# Binder mutations at the surface of TnpB

The target was the IS66 family insertion sequence element accessory protein TnpB from Lactobacillales.

Target sequence: MLIDFTRVKNIFIVCGRTDMRKGIDGLASIVQYEYNLDLYDNAIFLFCGGKSDRFKALYWDGDGFILLYK

Starting minibinder sequence: QPLKVEDYTPKNIKLILKDAERDIKTPKALKMSKKDIENFLKEAEKAEIELEELIKEVDKNGINEEKAEEVEALIIFIFAGRLSKAKIAANQ

A model of the two together, with the target as the first chain:
Amino acid sequence: MLIDFTRVKNIFIVCGRTDMRKGIDGLASIVQYEYNLDLYDNAIFLFCGGKSDRFKALYWDGDGFILLYK
Amino acid sequence: QPLKVEDYTPKNIKLILKDAERDIKTPKALKMSKKDIENFLKEAEKAEIELEELIKEVDKNGINEEKAEEVEALIIFIFAGRLSKAKIAANQ
Repeated sequence: MLIDFTRVKNIFIVCGRTDMRKGIDGLASIVQYEYNLDLYDNAIFLFCGGKSDRFKALYWDGDGFILLYK
Repeated sequence: QPLKVEDYTPKNIKLILKDAERDIKTPKALKMSKKDIENFLKEAEKAEIELEELIKEVDKNGINEEKAEEVEALIIFIFAGRLSKAKIAANQ
């Protein structure tokens, strides 16, 4: 599933170190319960790993979550 | 209309990057430390170089789903770097 960047309203950079072993549910929980942000409102959430050499991006596209790695 | 893998031509990749810059009006970052800003600036620089190389590869060899996902990740990191630069400028 590909991201339609013309629909993206916001990009949030989640500061601090995130356990990169977390999957979609774990990362979504951080967004929803730690930051009280709307997972479903056309936003990309970018997470940084503990050594700052791994990144994940979480996006809800209307039908499902997309998780990207770098 | 939803984008498909075949829509990620070199021309469209460049348009996506340019249009998304104009359309993202209120980028938000949650508490950025100086180290986080520096990391994203560094990754954005690498991502710009990698995207130029990937565009050349797509032009020669075509697109597939793996390459389209790589393009998306690179675009996101380029935007993260631009957001970090804008945050620094706004706070000065």

All structures and binding outcomes here are computed predictions about the interface, and none was tested by experiment.

## The binder's N-terminus and the surface around target Lys70

Round 1 made Gln1Arg, and computed binding stayed about the same. At the tip of the binder's N-terminal loop, glutamine only grazed target Asp4, and arginine found no lasting partner despite its complementary charge. The starting design remained the template, meaning the best design so far, into which mutations were carried only when the prediction improved.

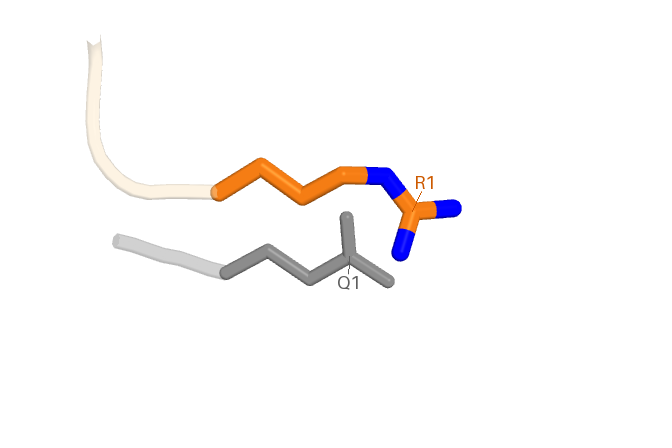
Gln1Arg is shown with the old side chain gray and the new one orange; target residues, blue in the close-ups, are too distant to appear here. Dashes in these pictures mark polar contacts in a single prediction; the discussion ignores those that don't recur across predictions.

In round 2, Ala29Leu/Glu43Gln/Glu50Pro was predicted to impair binding. In the template, Ala29 on the binder's strand lightly touched target Ile13, while in helix 2 Glu43 brushed target Ser52 and Glu50 formed a salt bridge with target Lys70. The variant could not be placed reliably, so its contacts are unknown. Proline lacks the backbone NH that a helix uses for hydrogen bonding, making it a plausible culprit, but its effect was not isolated.

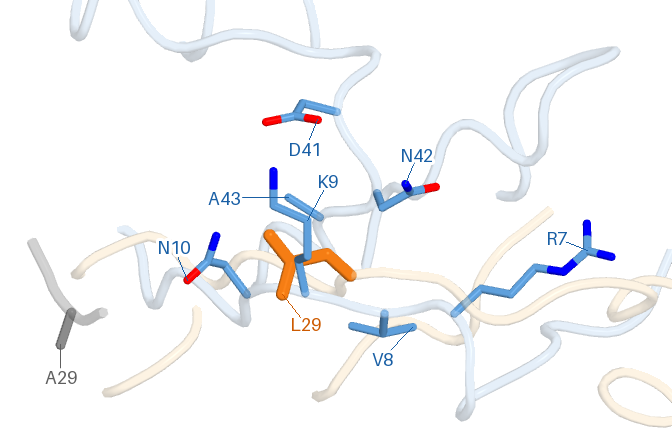
Ala29Leu is shown with the variant laid onto the template's pose, near target residues including Arg7, Val8, Lys9 and Asn10.

Leu3Phe/Leu74Asp/Ile75Leu, in round 3, left the modelled interaction essentially unchanged. Binder Phe3 rested on target Asp4, which leucine had only skimmed. In helix 3, Asp74 replaced packing against target Lys70 with a salt bridge, and Leu75 kept the contact with target Phe5. Binder Ala73 and Phe79 gained packing, but Lys28 lost its backbone hydrogen bond to target Ile11 and Glu72 its packing on target Ile3, so gains and losses may have cancelled.

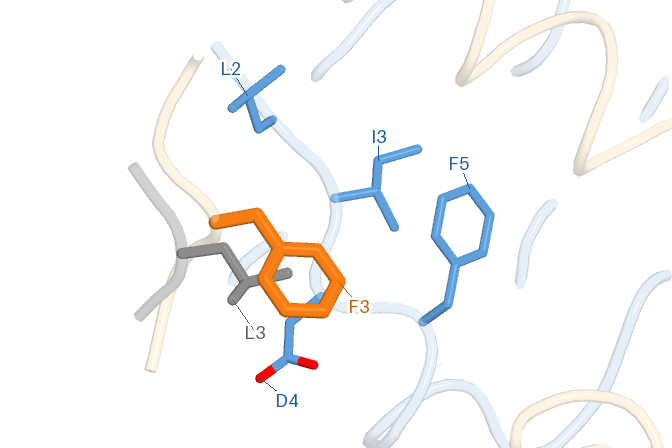
Leu3Phe is shown beside target Leu2, Ile3, Asp4 and Phe5.

Round 4 tested Glu50Leu alone, which the calculation neither favored nor disfavored. The salt bridge to target Lys70 disappeared, and leucine made no stable contact in its place. That ion pair therefore seemed dispensable, and its loss alone is unlikely to explain round 2.

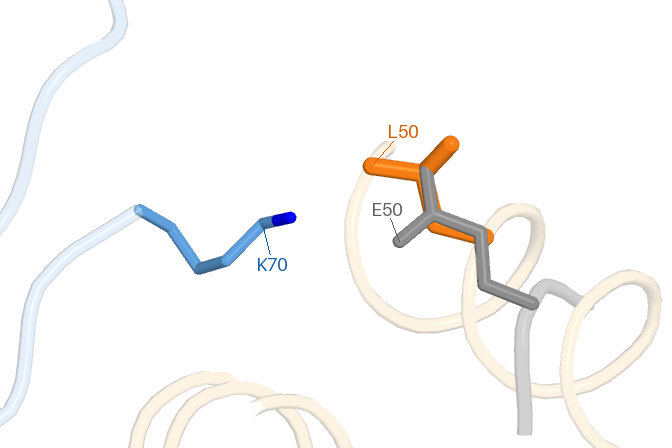
Glu50Leu is shown with target Lys70.

## The binder loop at position 30 and the hydrophobic faces of the helices

With Leu30Tyr in round 5, computed binding held level. Leu30, in the loop after the binder's strand, had lain against target Phe12, Val14, Tyr35 and Leu37 and shared a backbone hydrogen bond with target Ile13. Tyrosine packed only against Ile13. Binder Lys28 also lost its backbone bond to target Ile11, while binder Phe40 reached target Cys48. The contacts do not explain why these losses cost so little.

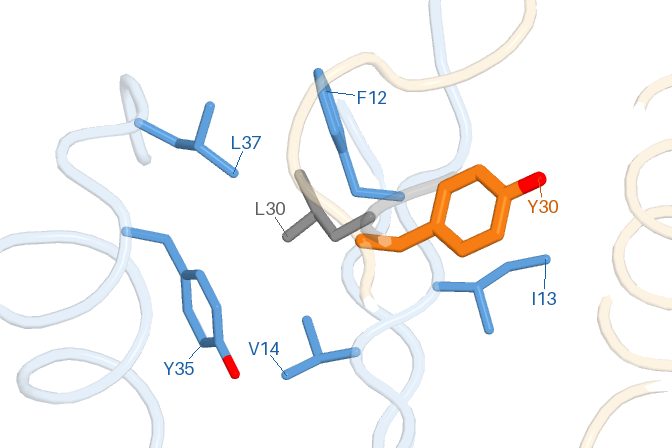
Leu30Tyr is shown among target Phe12, Ile13, Val14, Tyr35 and Leu37.

The round 6 variant, Asn12Thr/Leu30Ile/Ile76Val, was predicted to bind about as tightly as the template. Binder position 12, in helix 1, had no persistent contact with either side chain. Ile30 covered target Phe12, Ile13 and Val14, the smaller Val76 still met target Phe5 and Ile44, and binder Glu72 added packing on target Leu68. Both hydrophobic sites apparently tolerated an exchange between aliphatic residues.

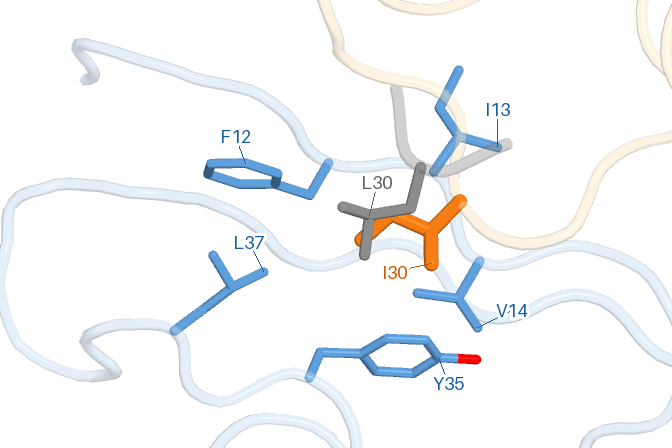
Leu30Ile is shown against target Phe12, Ile13, Val14, Tyr35 and Leu37.

Round 7 introduced Phe77Tyr, with no appreciable effect on predicted binding. Both rings projected from helix 3 onto target Leu46 and Phe55, and tyrosine added a hydrogen bond to the backbone of target Ser52. A hydroxyl must give up water to make such a bond, which may have offset the benefit.

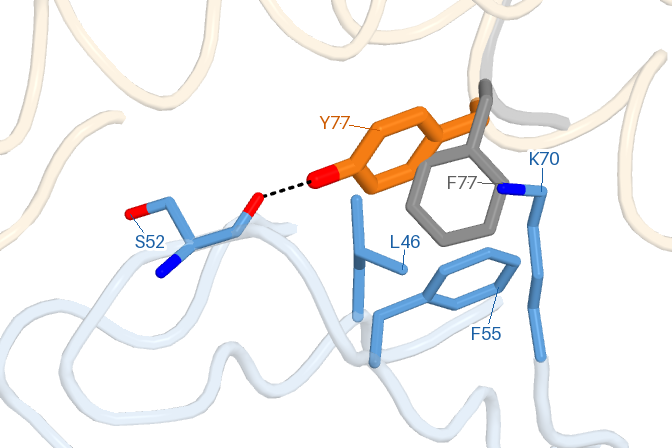
Phe77Tyr is shown with target Leu46, Ser52, Phe55 and Lys70.

Leu30Arg/Phe40Ile/Glu72Lys followed in round 8, and computed binding went down. Besides Leu30 on its hydrophobic patch, this replaced binder Phe40, which had rested on target Ile13 and Leu46, and binder Glu72, which had lain along target Leu2, Ile3 and Phe5 and hydrogen-bonded to the Ile3 backbone. No trustworthy model of the new complex emerged. Positive charges facing nonpolar surfaces or the missing ring could have been responsible, but the three mutations could not be separated.

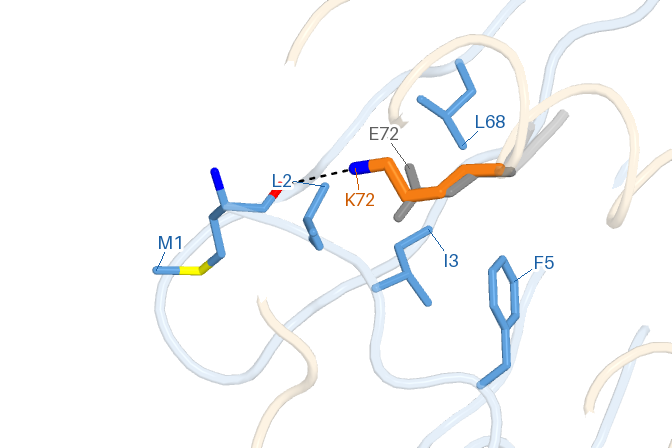
Glu72Lys is shown near target Met1, Leu2, Ile3, Phe5 and Leu68.

In round 9, Asn39Phe made the modelled interaction neither stronger nor weaker. The asparagine in helix 2 had scarcely reached target Ser52, whereas phenylalanine lay against target Cys48, Ser52 and Asp53. Binder Pro27, Phe40 and Phe79 gained contacts as Tyr8 and Lys28 lost theirs. Covering a largely polar patch with an aromatic ring probably offered little reward.

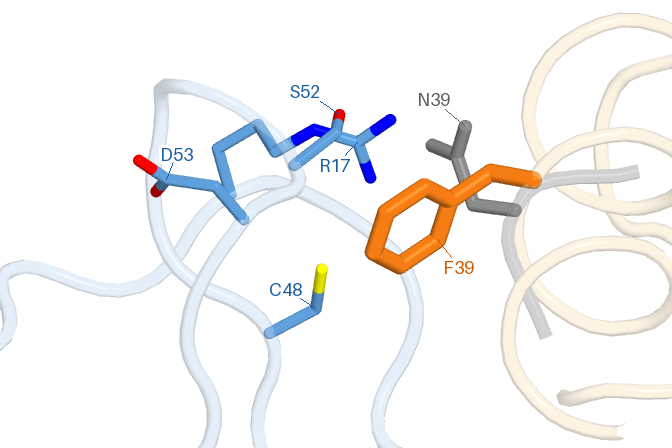
Asn39Phe is shown with target Arg17, Cys48, Ser52 and Asp53.

Round 10 combined Asp36Trp/Phe40Arg/Glu43Ser, all in helix 2, and was disfavored by the calculation. Binder Asp36 had made only glancing contact with target Cys15 and Gly16, as had Glu43 with target Ser52, while Phe40 had sat on target Ile13 and Leu46. The variant's position was too uncertain to assign contacts. Putting a charge at that hydrophobic site is a reasonable, though unproven, explanation. The starting design was still the template.

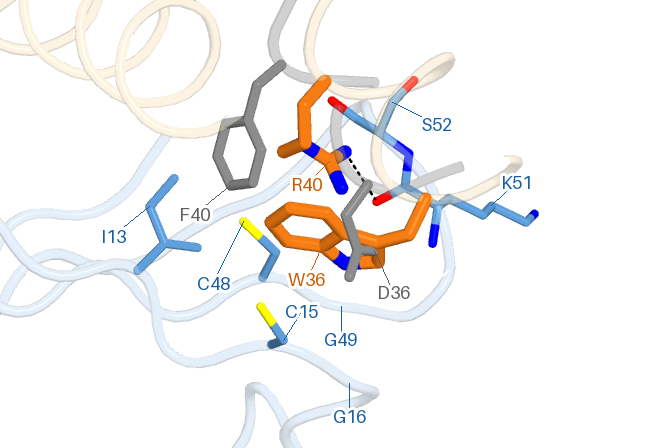
Phe40Arg and Asp36Trp are shown near target residues including Ile13, Cys15, Gly16 and Ser52.

With Phe77Ile in round 11, computed binding went up sharply, and this variant became the template. Isoleucine retained the packing on target Leu46 and Phe55 and also reached target Lys70. Because phenylalanine and tyrosine had performed alike, a compact aliphatic side chain probably fitted this space better than either ring. The added contact alone hardly accounts for so large a gain.

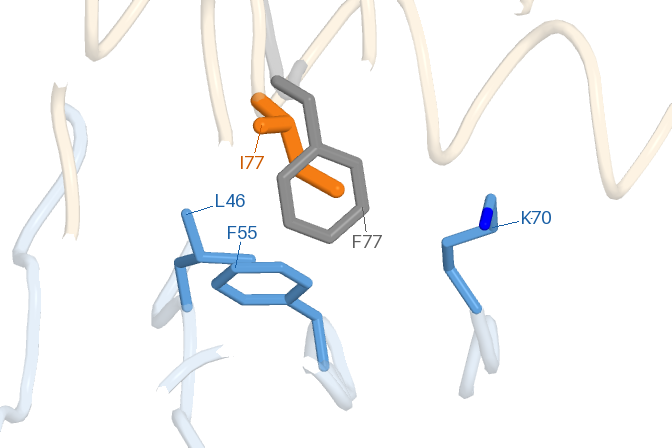
Phe77Ile is shown against target Leu46, Phe55 and Lys70.

## The face and edge of the target's sheet

Lys28Phe/Glu43Gln/Ala73Ile, in round 12, was predicted to improve binding, and all three mutations were carried forward. In helix 3, Ala73 had only brushed the target strand from Leu68 to Lys70, whereas isoleucine packed against target Ala57, Leu68 and Lys70. Gln43 kept target Phe55 but let go of Ser52 and Asp53, which glutamate had contacted in the round 11 template.

On the binder's strand, Phe28 leaned on target Ile13, giving up lysine's packing on target Phe12 and its backbone bonds to target Ile11 and Ile13. Binder Ala29 took over contact with target Phe12 from Leu30, which also lost its backbone bond. Better filling of space at position 73 is a likely contributor, but no variant tested it alone.

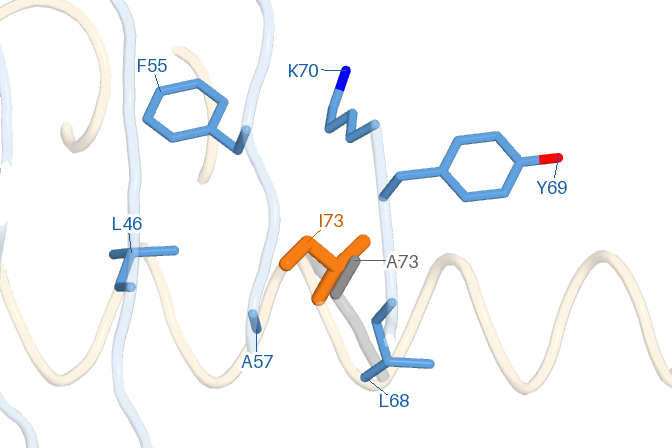
Ala73Ile is shown among target Leu46, Phe55, Ala57, Leu68, Tyr69 and Lys70.

Round 13 tried Phe28Val, and predicted binding was much the same. In place of phenylalanine's contact with target Ile13, valine touched target Phe12 and paired its backbone with target Ile11 and Ile13, consistent with its preference for strands. Binder Leu30 regained its backbone bond too, but Ala29 lost target Phe12 and Ile73 lost target Ala57. Restored strand pairing brought no net advantage, so Phe28 stayed.

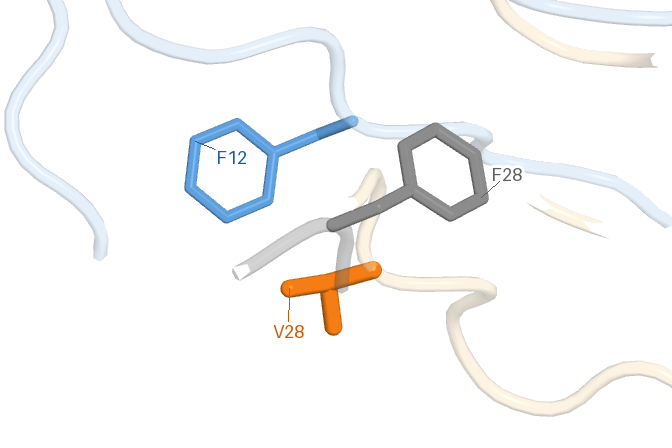
Phe28Val is shown beside target Phe12, with the old binder laid onto the new pose.

In round 14, Phe40Ala made the modelled interaction weaker and was not kept. The ring had spanned target Ile13, Cys15, Leu46 and Phe55, and alanine held on to none of them. Contacts shifted elsewhere, with gains at binder Leu30, Asp36 and Ile73 and losses at Leu3, Thr26 and Phe28. This single mutation suggested that the site needs hydrophobic bulk, in keeping with rounds 8 and 10, where the ring was also removed.

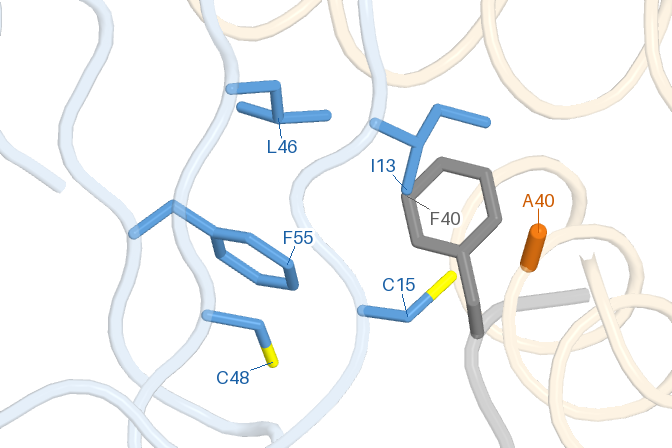
Phe40Ala is shown with target Ile13, Cys15, Leu46, Cys48 and Phe55.

The Phe79Val variant of round 15 was predicted to bind far more tightly and became the template. Both side chains reached from helix 3 to target Ile11, so the contact changes lay elsewhere. Binder Lys25 gained a backbone bond to target Ile11 and Pro27 settled on target Asn10 and Phe12, while binder Leu3, Thr26 and Phe28 lost contacts. The smaller valine may have let the binder's strand region seat better along the target's edge, though the contacts do not establish this.

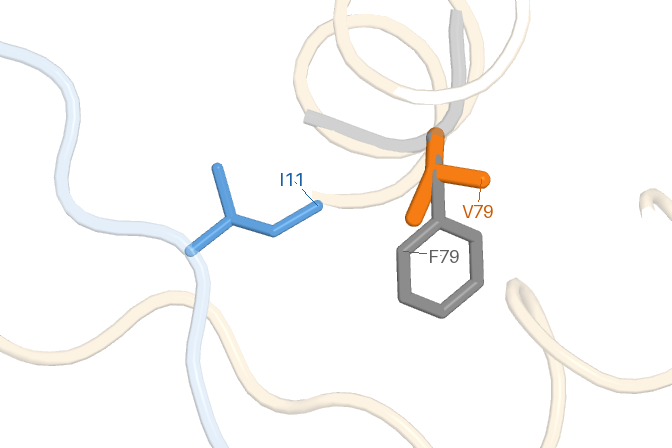
Phe79Val is shown next to target Ile11.

## The target's N-terminal segment and adjoining strand

Round 16 brought Pro27Val/Glu72Gln, which was favored by the calculation, and both mutations entered the template. Val27 packed against target Ile11 and Ile13, where proline had faced target Asn10 and Phe12. The backbone bond to target Ile11 moved from binder Lys25 to Thr26, and binder Ile76 lost its contact with that residue. Gln72 preserved glutamate's packing on target Leu2, Ile3 and Phe5 and its bond to the Ile3 backbone. Binder Pro2 and Ala20 also reached target Asp4 and Phe5, respectively.

Valine suits a strand better than proline does, and a neutral amide is easier to bury than a carboxylate. Either or both could have helped.

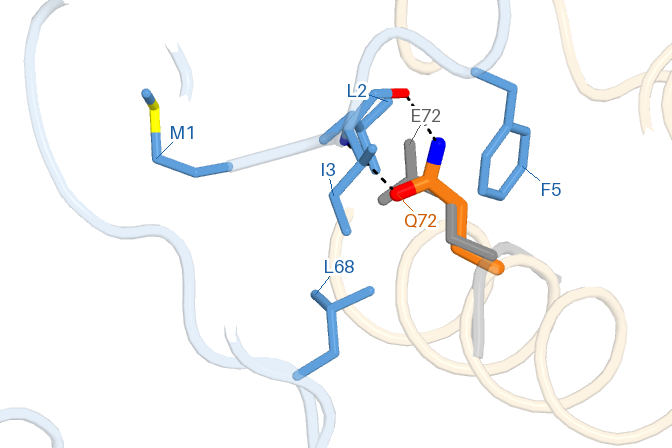
Glu72Gln is shown among target Met1, Leu2, Ile3, Phe5 and Leu68.

Phe28Arg in round 17 left computed binding about where it was. In this template, Phe28 touched target Asn10 and Phe12 and made backbone bonds to target Ile11 and Ile13. Arginine kept those bonds and the Phe12 contact, while binder Thr26 added hydrogen bonds to target Lys9 and Asn10 and binder Val27 lost target Ile11. Together with round 13, this suggested that side-chain identity mattered little at position 28.

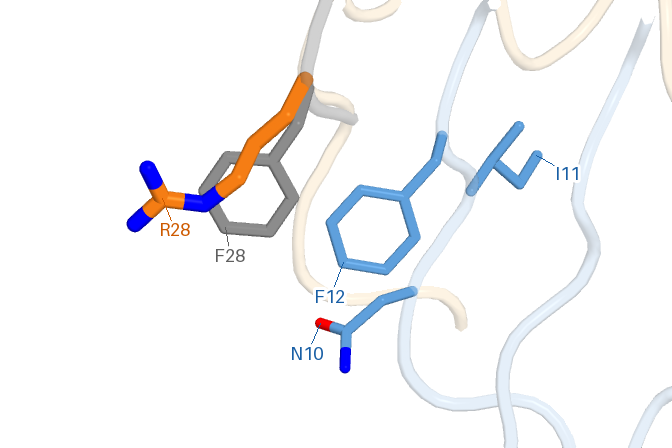
Phe28Arg is shown alongside target Asn10, Ile11 and Phe12.

In round 18, Glu69Leu was neutral in the calculation. The glutamate in helix 3 had hydrogen-bonded to the backbone of target Met1 and rested on target Leu68. Leucine kept Leu68 and traded the bond for packing on target Leu2, but binder Ala68 lost its own contact with Leu2, and Ile73 lost target Ala57. The exchange appeared to be roughly even.

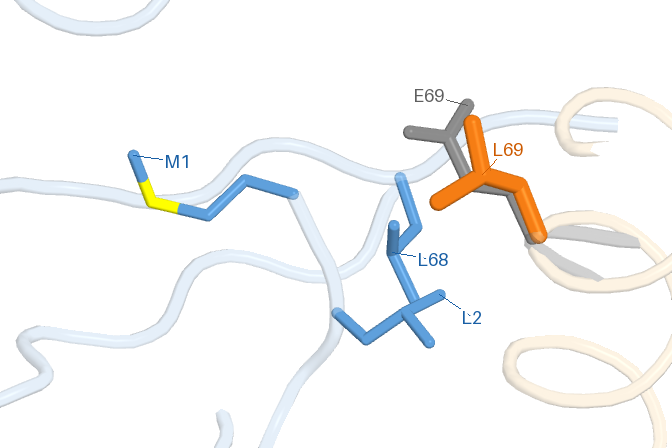
Glu69Leu is shown with target Met1, Leu2 and Leu68.

Round 19 made Pro2Asn, and the modelled interaction remained about as strong as before. Both residues lay against target Asp4, suggesting that this position in the binder's N-terminal loop did not depend on proline's rigidity. The template was retained.

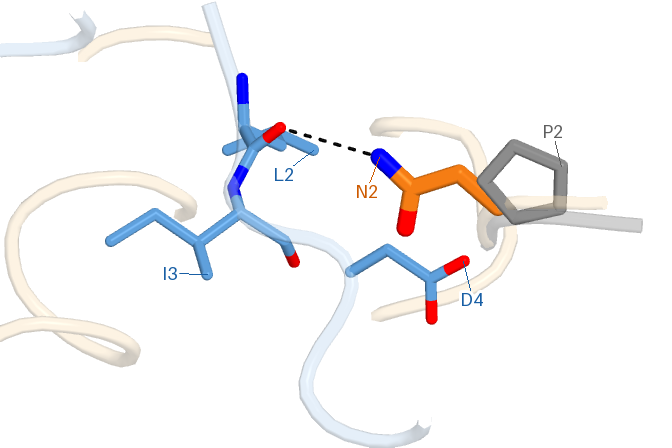
Pro2Asn is shown beside target Leu2, Ile3 and Asp4.

## The interface as a whole

The best design overall was the round 16 template, which carried Pro27Val/Lys28Phe/Glu43Gln/Glu72Gln/Ala73Ile/Phe77Ile/Phe79Val. Its interface was modelled with confidence, and it was predicted to bind far more tightly than the starting design.

Final sequence: QPLKVEDYTPKNIKLILKDAERDIKTVFALKMSKKDIENFLKQAEKAEIELEELIKEVDKNGINEEKAEEVQILIIIIVAGRLSKAKIAANQ

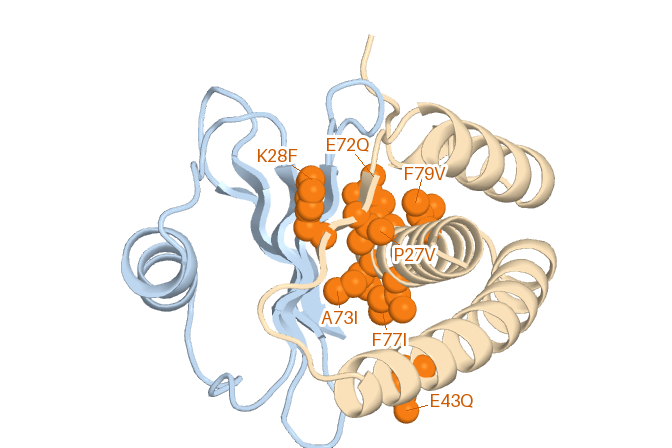
The whole final complex is shown with the target pale blue, the binder pale orange and the side chains that differ from the start as orange spheres.

The predictions favored a binder that covered the target's hydrophobic strands with side chains of well-matched size. The clearest preferences were a large phenylalanine at binder position 40, over target Ile13, Cys15, Leu46 and Phe55, and compact branched residues at 77 and 79, with isoleucine on target Leu46 and Phe55 and valine on target Ile11. Binder Ile73, Val27 and Gln72 also belonged to favored variants, though only in combination with other mutations.

Around that core, binder residues 25, 26, 28 and 30 paired their backbones with the target between Lys9 and Ile13, and binder Ile16, Ala20, Ile75 and Ile76 gave target Phe5 nonpolar surroundings. Position 28 accepted aromatic, aliphatic or charged side chains, and position 30 accepted leucine, isoleucine or tyrosine.

The calculations argued against removing the ring at binder position 40 or placing rings at 77 and 79. Less directly, they cautioned against proline within helix 2 and positive charges at 30, 40 or 72. A salt bridge to target Lys70, extra contacts around target Ser52 and mutations at the binder's N-terminus made little difference to predicted binding.